The target is serine acetyltransferase, from Bacillota.

Target sequence: MIPYQADIGEGTIIGYQGIGVVIHKRCVIGRNCHIAQNVTMGGTSDLYEVPILGDNVSVGAGANIIGAVHVGNNVKIGAGAVVIRDIPNNCIAVGVPARIIKKE

Starting binder sequence: SHKRRGGMVEFTAGGYEFIVYILDDDDYVFEFKDKNGKPRNILFNSKTKKLEYKSVDDDDSSIDLDINDPKVRKLLEDAIKKFFKIIQ

Structure prediction before any mutation:
Amino acid sequence: MIPYQADIGEGTIIGYQGIGVVIHKRCVIGRNCHIAQNVTMGGTSDLYEVPILGDNVSVGAGANIIGAVHVGNNVKIGAGAVVIRDIPNNCIAVGVPARIIKKE
Amino acid sequence: SHKRRGGMVEFTAGGYEFIVYILDDDDYVFEFKDKNGKPRNILFNSKTKKLEYKSVDDDDSSIDLDINDPKVRKLLEDAIKKFFKIIQ
């Protein structure tokens, strides 16, 4: 389910025709991102804010990005990761809950 | 033996327990705890065969793992071989 209201930047690819992908209508996804299958980008019941992704972000299969989370530019999110806190630019985030491993 | 859970693969190699996280562009993060219990993370690209040691963002340890040490290379080669055998 990918609502038409979501702001998805130019060049972003949603793999496997978006199978299992759930993106909240208020989400923002930047340019040249790659969203794999079974990815969830959603809010929490307590917060209006929803995930915002920068440019050149890859989100691995089965990852969940939940809540008022800003993901920076040039980030790789590992398969199955659960992202509940902001991720700076140029980082790798893996695990449950996701932790930051520097890209550069 | 090994264990798969939520996009990660766990197994033992060389007496260490590894967790491997799958990324985009043929990248993989191999994680293990060293003899002092410190998490060590290595980025491996399966096309280029490149290995890079990566520090954790909030890591207070000062000493990087020397991936050119023959013992470290052997451990990582064994772990990589085991991982790809598991997922084939």

All structures and binding outcomes here are predictions drawn from a modelled interface, not measurements.

## Design 1: N41W/S55V

When N41W/S55V was introduced into the starting binder, predicted binding to the target improved. N41, on binder strand 5, had hydrogen-bonded to target R99 and rested against target I101. Tryptophan gave up the hydrogen bond but kept the I101 contact. At binder loop position 55, serine had only grazed target I101 and K102, and valine did much the same while also brushing I100.

A broad aromatic ring may cover an isoleucine better than a small amide does, although neither mutation was tested alone. Both were carried forward as the running best.

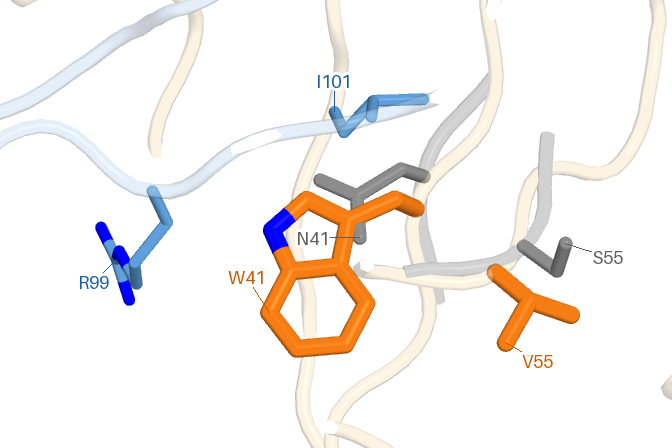
N41W/S55V is shown beside target R99 and I101, with old side chains in gray, new ones in orange and target residues in blue. These views use one predicted model apiece and draw its polar contacts as dashes; the description keeps to bonds found in a majority of the models.

## Design 2: P39E

Following P39E, the binder was predicted to bind more strongly. The proline on binder strand 5 had no consistent contact with the target, whereas glutamate formed a salt bridge with target R99. Binder W41 and D57 also settled against that arginine, with D57 losing its packing against target I100, and binder L23 reached target V94.

The likely gain came from pairing a negative side chain with a positive one at a previously idle position. This design became the running best.

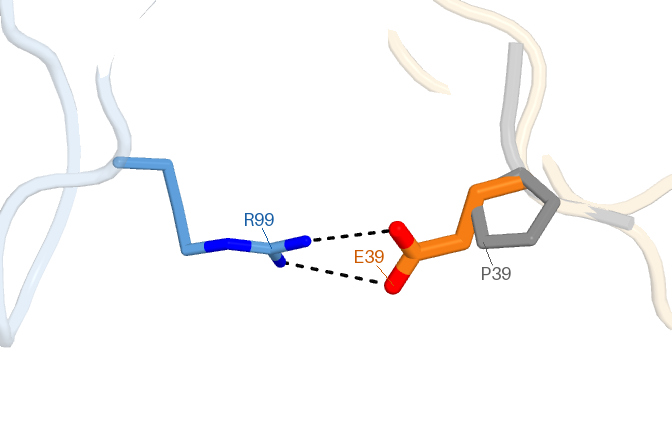
P39E is shown with target R99.

## Design 3: D24P/D25T/E39A/D57T

D24P/D25T/E39A/D57T was predicted to leave the binder holding the target far less tightly. On binder strand 3, P24 lay against target S58 and G60 but lost the backbone hydrogen bond to target K76. In the adjoining loop, T25 replaced a salt bridge to K76 with a hydrogen bond. Binder A39 and T57 both lost their salt bridges to target R99, though T57 kept its backbone pairing with target I100.

Stripping acids from a surface that faces lysine and arginine plausibly explains the drop, but the blame cannot be divided among the mutations. Design 2 remained the running best.

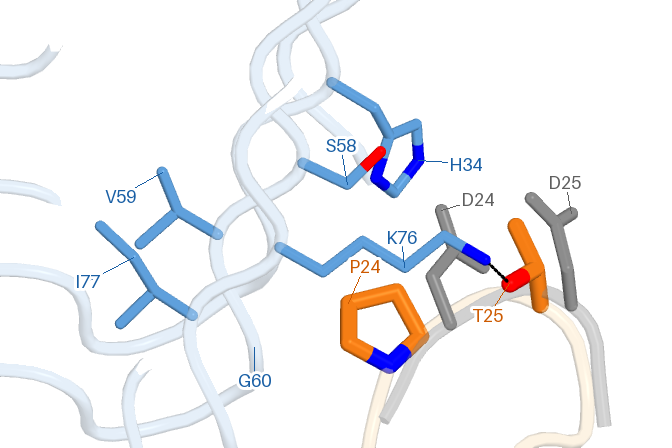
D24P/D25T is shown with target residues including H34, S58, G60 and K76.

## Design 4: K54L

With K54L, the binder ranked far below the running best in predicted binding. The lysine, in a binder loop, had leaned on target I101 and hydrogen-bonded to the backbone of target K103. Leucine kept the I101 contact, but its side chain cannot form hydrogen bonds. Farther away, binder L23 lost target G78 and V94, while binder D24 left target S58 and gained a salt bridge to target K76.

In this background, leucine seems to have removed a polar anchor without adding any local packing in return. The mutation was not kept.

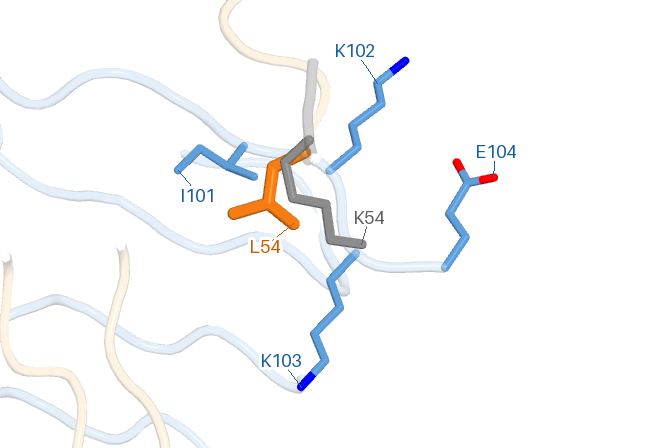
K54L is shown with target I101, K102, K103 and E104.

## Design 5: D25E/D27K

Once the binder carried D25E/D27K, its computed affinity fell sharply. Binder D25, in a loop, and D27, on strand 4, had both formed salt bridges with target K76. The mutant could not be placed reliably on the target, so its contacts are unknown.

D25E preserves the charge, while D27K puts a positive group where an acid had faced a lysine. That makes the charge reversal the likelier culprit, although it was not isolated. The running best was unchanged.

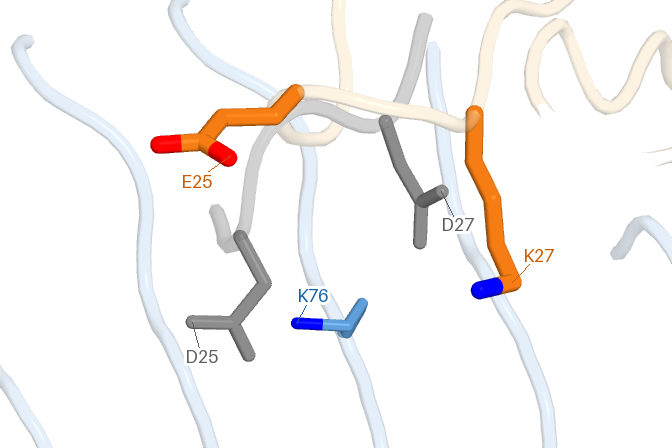
D25E/D27K is shown with target K76.

## Design 6: D24A/D57S

The predicted effect of D24A/D57S on binding, judged against the running best, was a reduction. Binder A24 only skimmed target S58 and K76, which aspartate had engaged more firmly. Binder S57 retained the backbone pairing with target I100 but lost the salt bridge to target R99, and the bridge from binder D58 to target K102 also disappeared.

The surviving backbone bond apparently could not make up for the lost side-chain contacts, though either mutation could be responsible. Neither was carried forward.

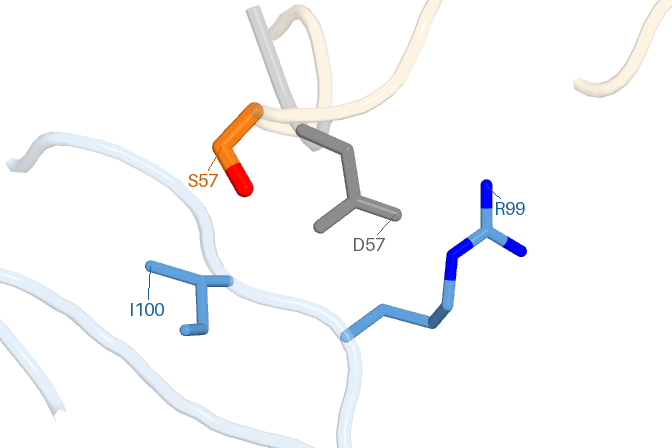
D57S is shown with target R99 and I100.

## Design 7: E39Y/K54L

When E39Y/K54L was introduced into the running best, modelled binding weakened greatly. Binder Y39 found no lasting partner, so the salt bridge from that position to target R99 was gone. Binder L54 now spread across target I101, K102 and K103, but again lacked the lysine's hydrogen bond.

New contacts appeared, including a salt bridge from binder E31 to target R99, without rescuing the design. Because K54L alone had already been very costly, this says little about the tyrosine itself. Design 2 stayed in place.

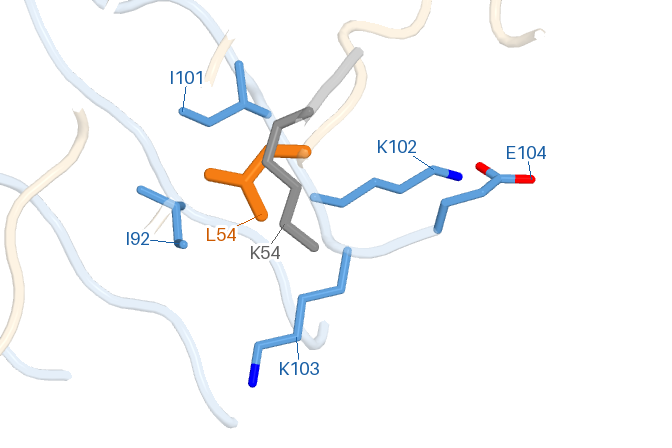
K54L is shown with target I92 and I101 through E104.

## Design 8: V56H

Following V56H, the binder was expected to bind more weakly. The valine, in a binder loop, had nestled against target R99 and I101, while histidine made only glancing contact with them and with I100. Neighbouring binder D57 lost its salt bridge to R99 and lay against I100 instead.

A larger, more polar ring probably fitted this spot less well than a compact hydrophobic group. Valine was retained.

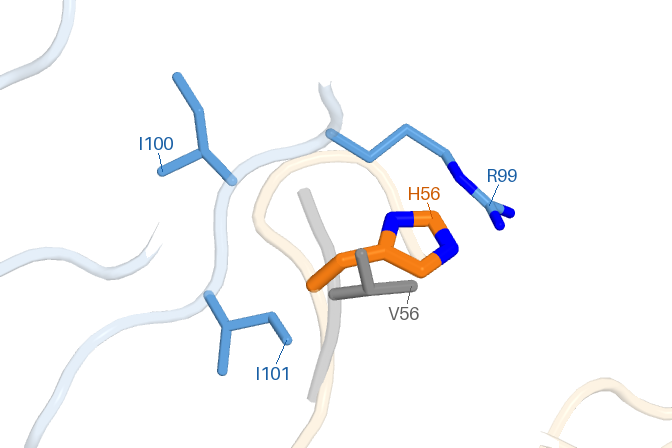
V56H is shown with target R99, I100 and I101.

## Design 9: V29Y

V29Y left the binder with far weaker predicted binding. V29, on binder strand 4, had sat against target I101, and with tyrosine there no dependable model of the complex emerged.

Binder W41, K54 and V56 also contacted I101 in the running best, so a reasonable inference is that there was no room for a bulky ring. The mutation was dropped.

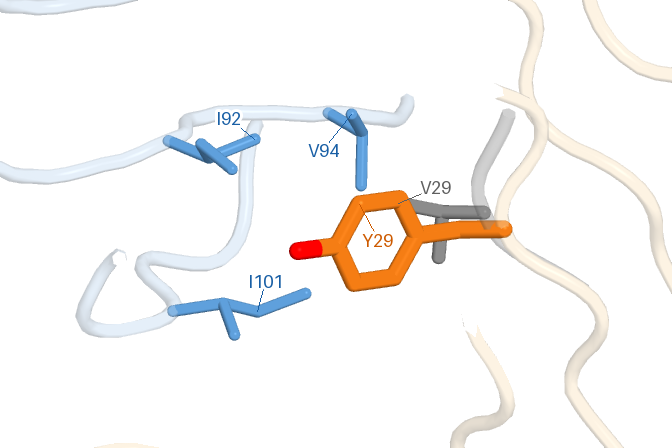
V29Y is shown with target I92, V94 and I101.

## Design 10: Y21I

With Y21I, the design was predicted to rank far below the running best as a binder. Y21, on binder strand 3, had covered target V94 and G95, whereas isoleucine met G78 and V94. Next door, binder I22 lost its backbone hydrogen bond with target A79, and binder L23 lost target G78 and V94.

Glycine leaves the backbone exposed, which can suit a flat ring better than a branched side chain. The swap may therefore have unseated the strand, and new salt bridges to target K76 and R85 did not compensate. Tyrosine stayed.

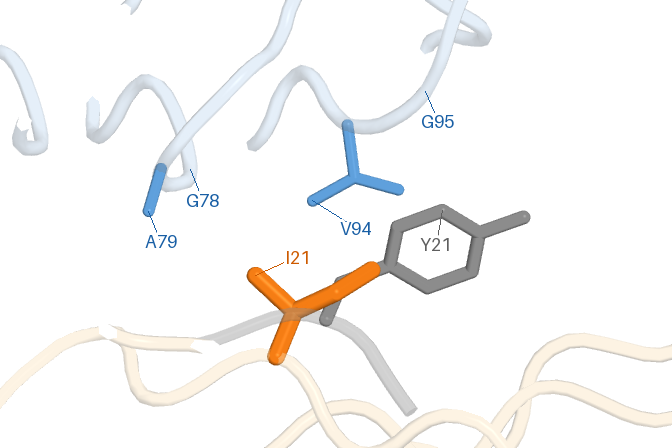
Y21I is shown with target G78, A79, V94 and G95.

## Design 11: L23I/D24T/D27N/E39D

Once the binder carried L23I/D24T/D27N/E39D, its predicted affinity fell steeply. Binder I23 kept target K76 and I92 but lost G78 and V94, while binder T24 hydrogen-bonded to target S58. Neutral N27 could not keep the binder's salt bridge to K76. Binder D39 remained acidic but no longer engaged target R99, presumably because it was too short.

Fairly modest substitutions thus changed shape, charge and reach at once, and their separate costs are unknown. Design 2 was still the running best.

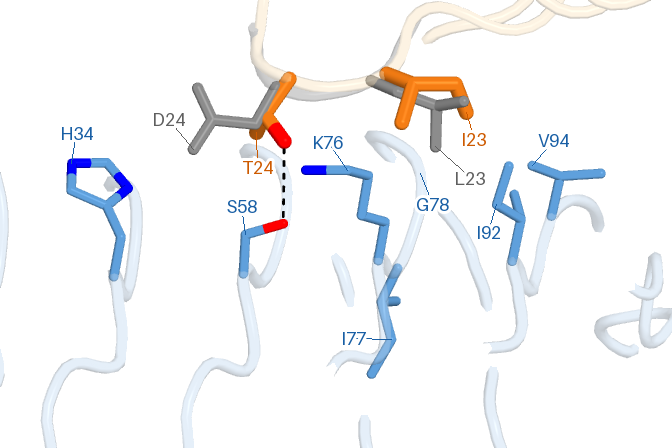
L23I/D24T is shown with target residues including S58, K76, G78, I92 and V94.

## Design 12: D27E/Y53N/K54L/D57E

The computed effect of D27E/Y53N/K54L/D57E, judged against the running best, was an improvement in binding. Binder E27 preserved the salt bridge to target K76, and N53, on strand 6, lightly touched target K103 and E104. Binder L54 now contacted target I92 as well as I101, K102 and K103. Binder E57 kept the backbone pairing with target I100, moved its salt bridge from target R99 to R85, and lay against P88 and I100.

Binder V55 also gained a backbone hydrogen bond with target K102, and binder E52 a salt bridge with target K103. K54L had been very damaging alone, so its companions may have let this segment lie along the target in a way that suited leucine. All four mutations were carried forward in the new running best.

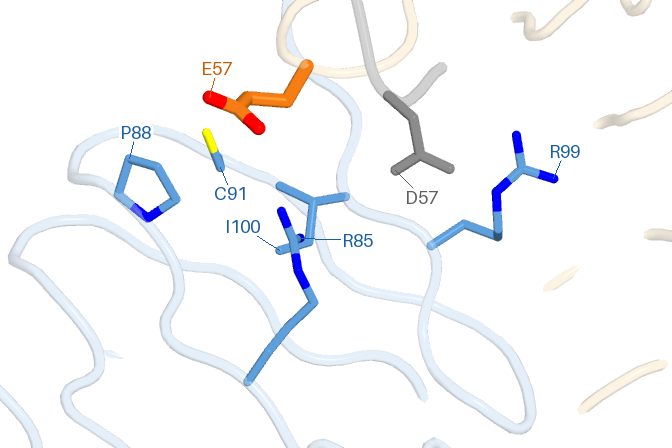
D57E is shown with target R85, P88, C91, R99 and I100.

## Design 13: E52Y/L54F

When E52Y/L54F was introduced into the running best, predicted binding weakened. Y52, on binder strand 6, still touched target K103 but could not form the salt bridge. Binder F54 reached the same target residues as leucine had. Binder N53 gained a backbone bond with target E104, but binder D24 lost target H34 and S58, and binder E57 lost its bridge to target R85.

The added aromatic bulk seems not to have repaid the lost polar contacts. Design 12 remained the running best.

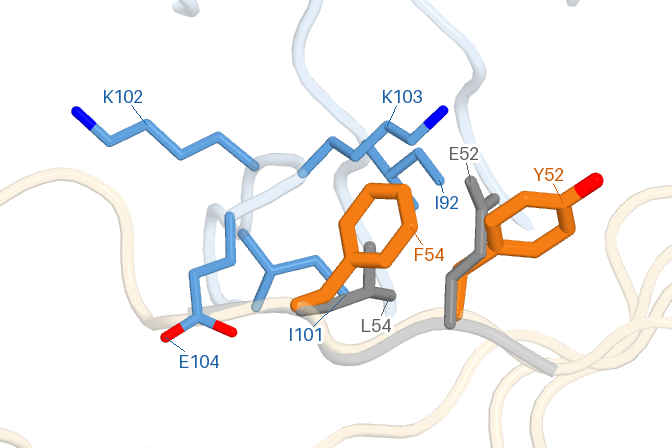
E52Y/L54F is shown with target I92 and I101 through E104.

## Design 14: G7I/M8Y/D24A/E27R

Following G7I/M8Y/D24A/E27R, the binder was modelled as binding much more weakly. I7, in a binder loop, made closer contact with target A79 and G80, while Y8, on strand 2, stayed off the interface. Binder A24 lost the hydrogen bond to target H34 and most of its contact with S58. Binder R27 lost the salt bridge to target K76.

As in design 5, a positive residue at binder position 27 accompanied a large loss, consistent with repulsion by K76, though D24A may have contributed. None of these mutations was kept.

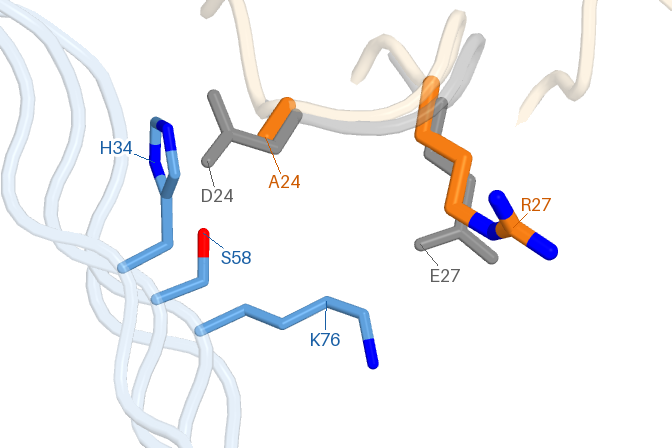
D24A/E27R is shown with target H34, S58 and K76.

## Design 15: V56A/S62V

V56A/S62V was predicted to leave the binder holding the target about as tightly as before. Binder A56 only brushed target I100 and I101, and binder loop position 62 had no regular target contact with either side chain. The salt bridge from binder E57 to target R85 disappeared.

This suggests that neither that bridge nor the valine's packing against I101 was essential here. With no clear gain, design 12 was retained.

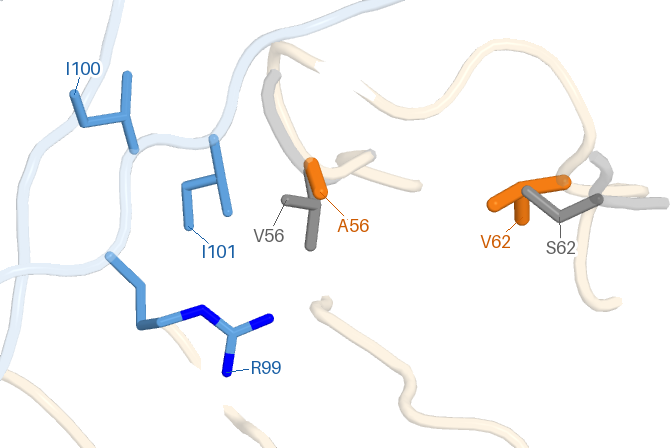
V56A/S62V is shown with target R99, I100 and I101.

## Design 16: D26E/V55S

With D26E/V55S, the binder ranked below the running best in predicted binding. Binder loop position 26 had no stable target contact before or after. Binder S55 kept the backbone bond with target K102 and added a hydrogen bond to target E104, but lost valine's packing against K102. Binder V29 also lost target I101, and binder D24 traded target H34 and S58 for a salt bridge to K76.

Lost packing at position 55 is the more direct explanation, although V55S was not tested alone. Neither mutation was kept.

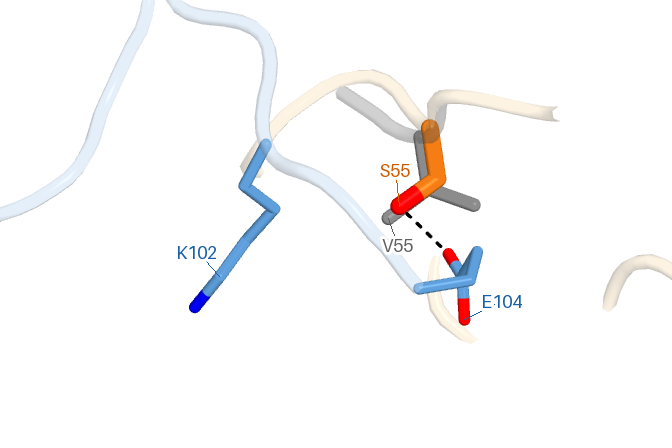
V55S is shown with target K102 and E104.

## The final design

Design 12 was the best overall, carrying D27E/P39E/N41W/Y53N/K54L/S55V/D57E relative to the start. It was predicted to bind far better than the starting binder, and its interface was modelled with confidence.

Final binder sequence: SHKRRGGMVEFTAGGYEFIVYILDDDEYVFEFKDKNGKERWILFNSKTKKLENLVVEDDDSSIDLDINDPKVRKLLEDAIKKFFKIIQ

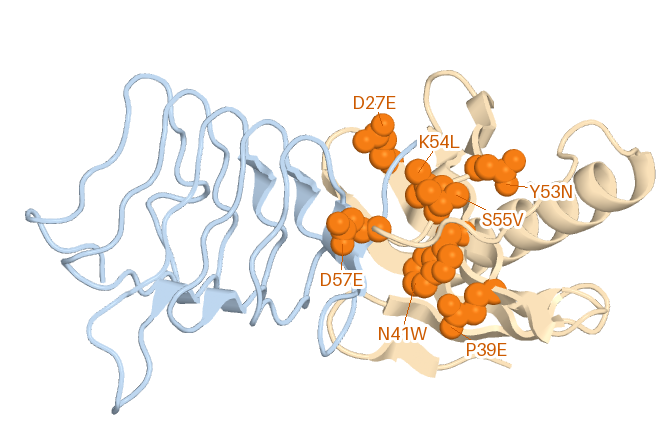
The whole final complex is shown with the target in pale blue, the binder in pale orange and the side chains that differ from the start as orange spheres.

## What this target wants from a binder

The predictions favor acidic side chains that can reach the target's basic residues. The clearest case is glutamate at binder position 39, facing target R99. They also favor aspartate or glutamate at binder position 27, facing target K76. Evidence from combined mutations supports keeping binder D24 near target H34 and S58, binder E52 near target K103, and an acid at position 57.

Among those charges, the models favor well-fitted hydrophobic packing over target I92, V94, G95 and I101. On the binder, that meant tyrosine at 21, leucine at 23, compact valine at 29 and tryptophan at 41, with valine at 55 against target K102. Backbone hydrogen bonds tied binder I22, V55 and E57 to target A79, K102 and I100, respectively.

The predictions argue against a positive charge at binder position 27, removing interface acids, placing tyrosine at 29 or histidine at 56, and exchanging the ring at 21 for isoleucine. Leucine at 54 was favored only alongside D27E/Y53N/D57E, so those mutations are best treated as a set.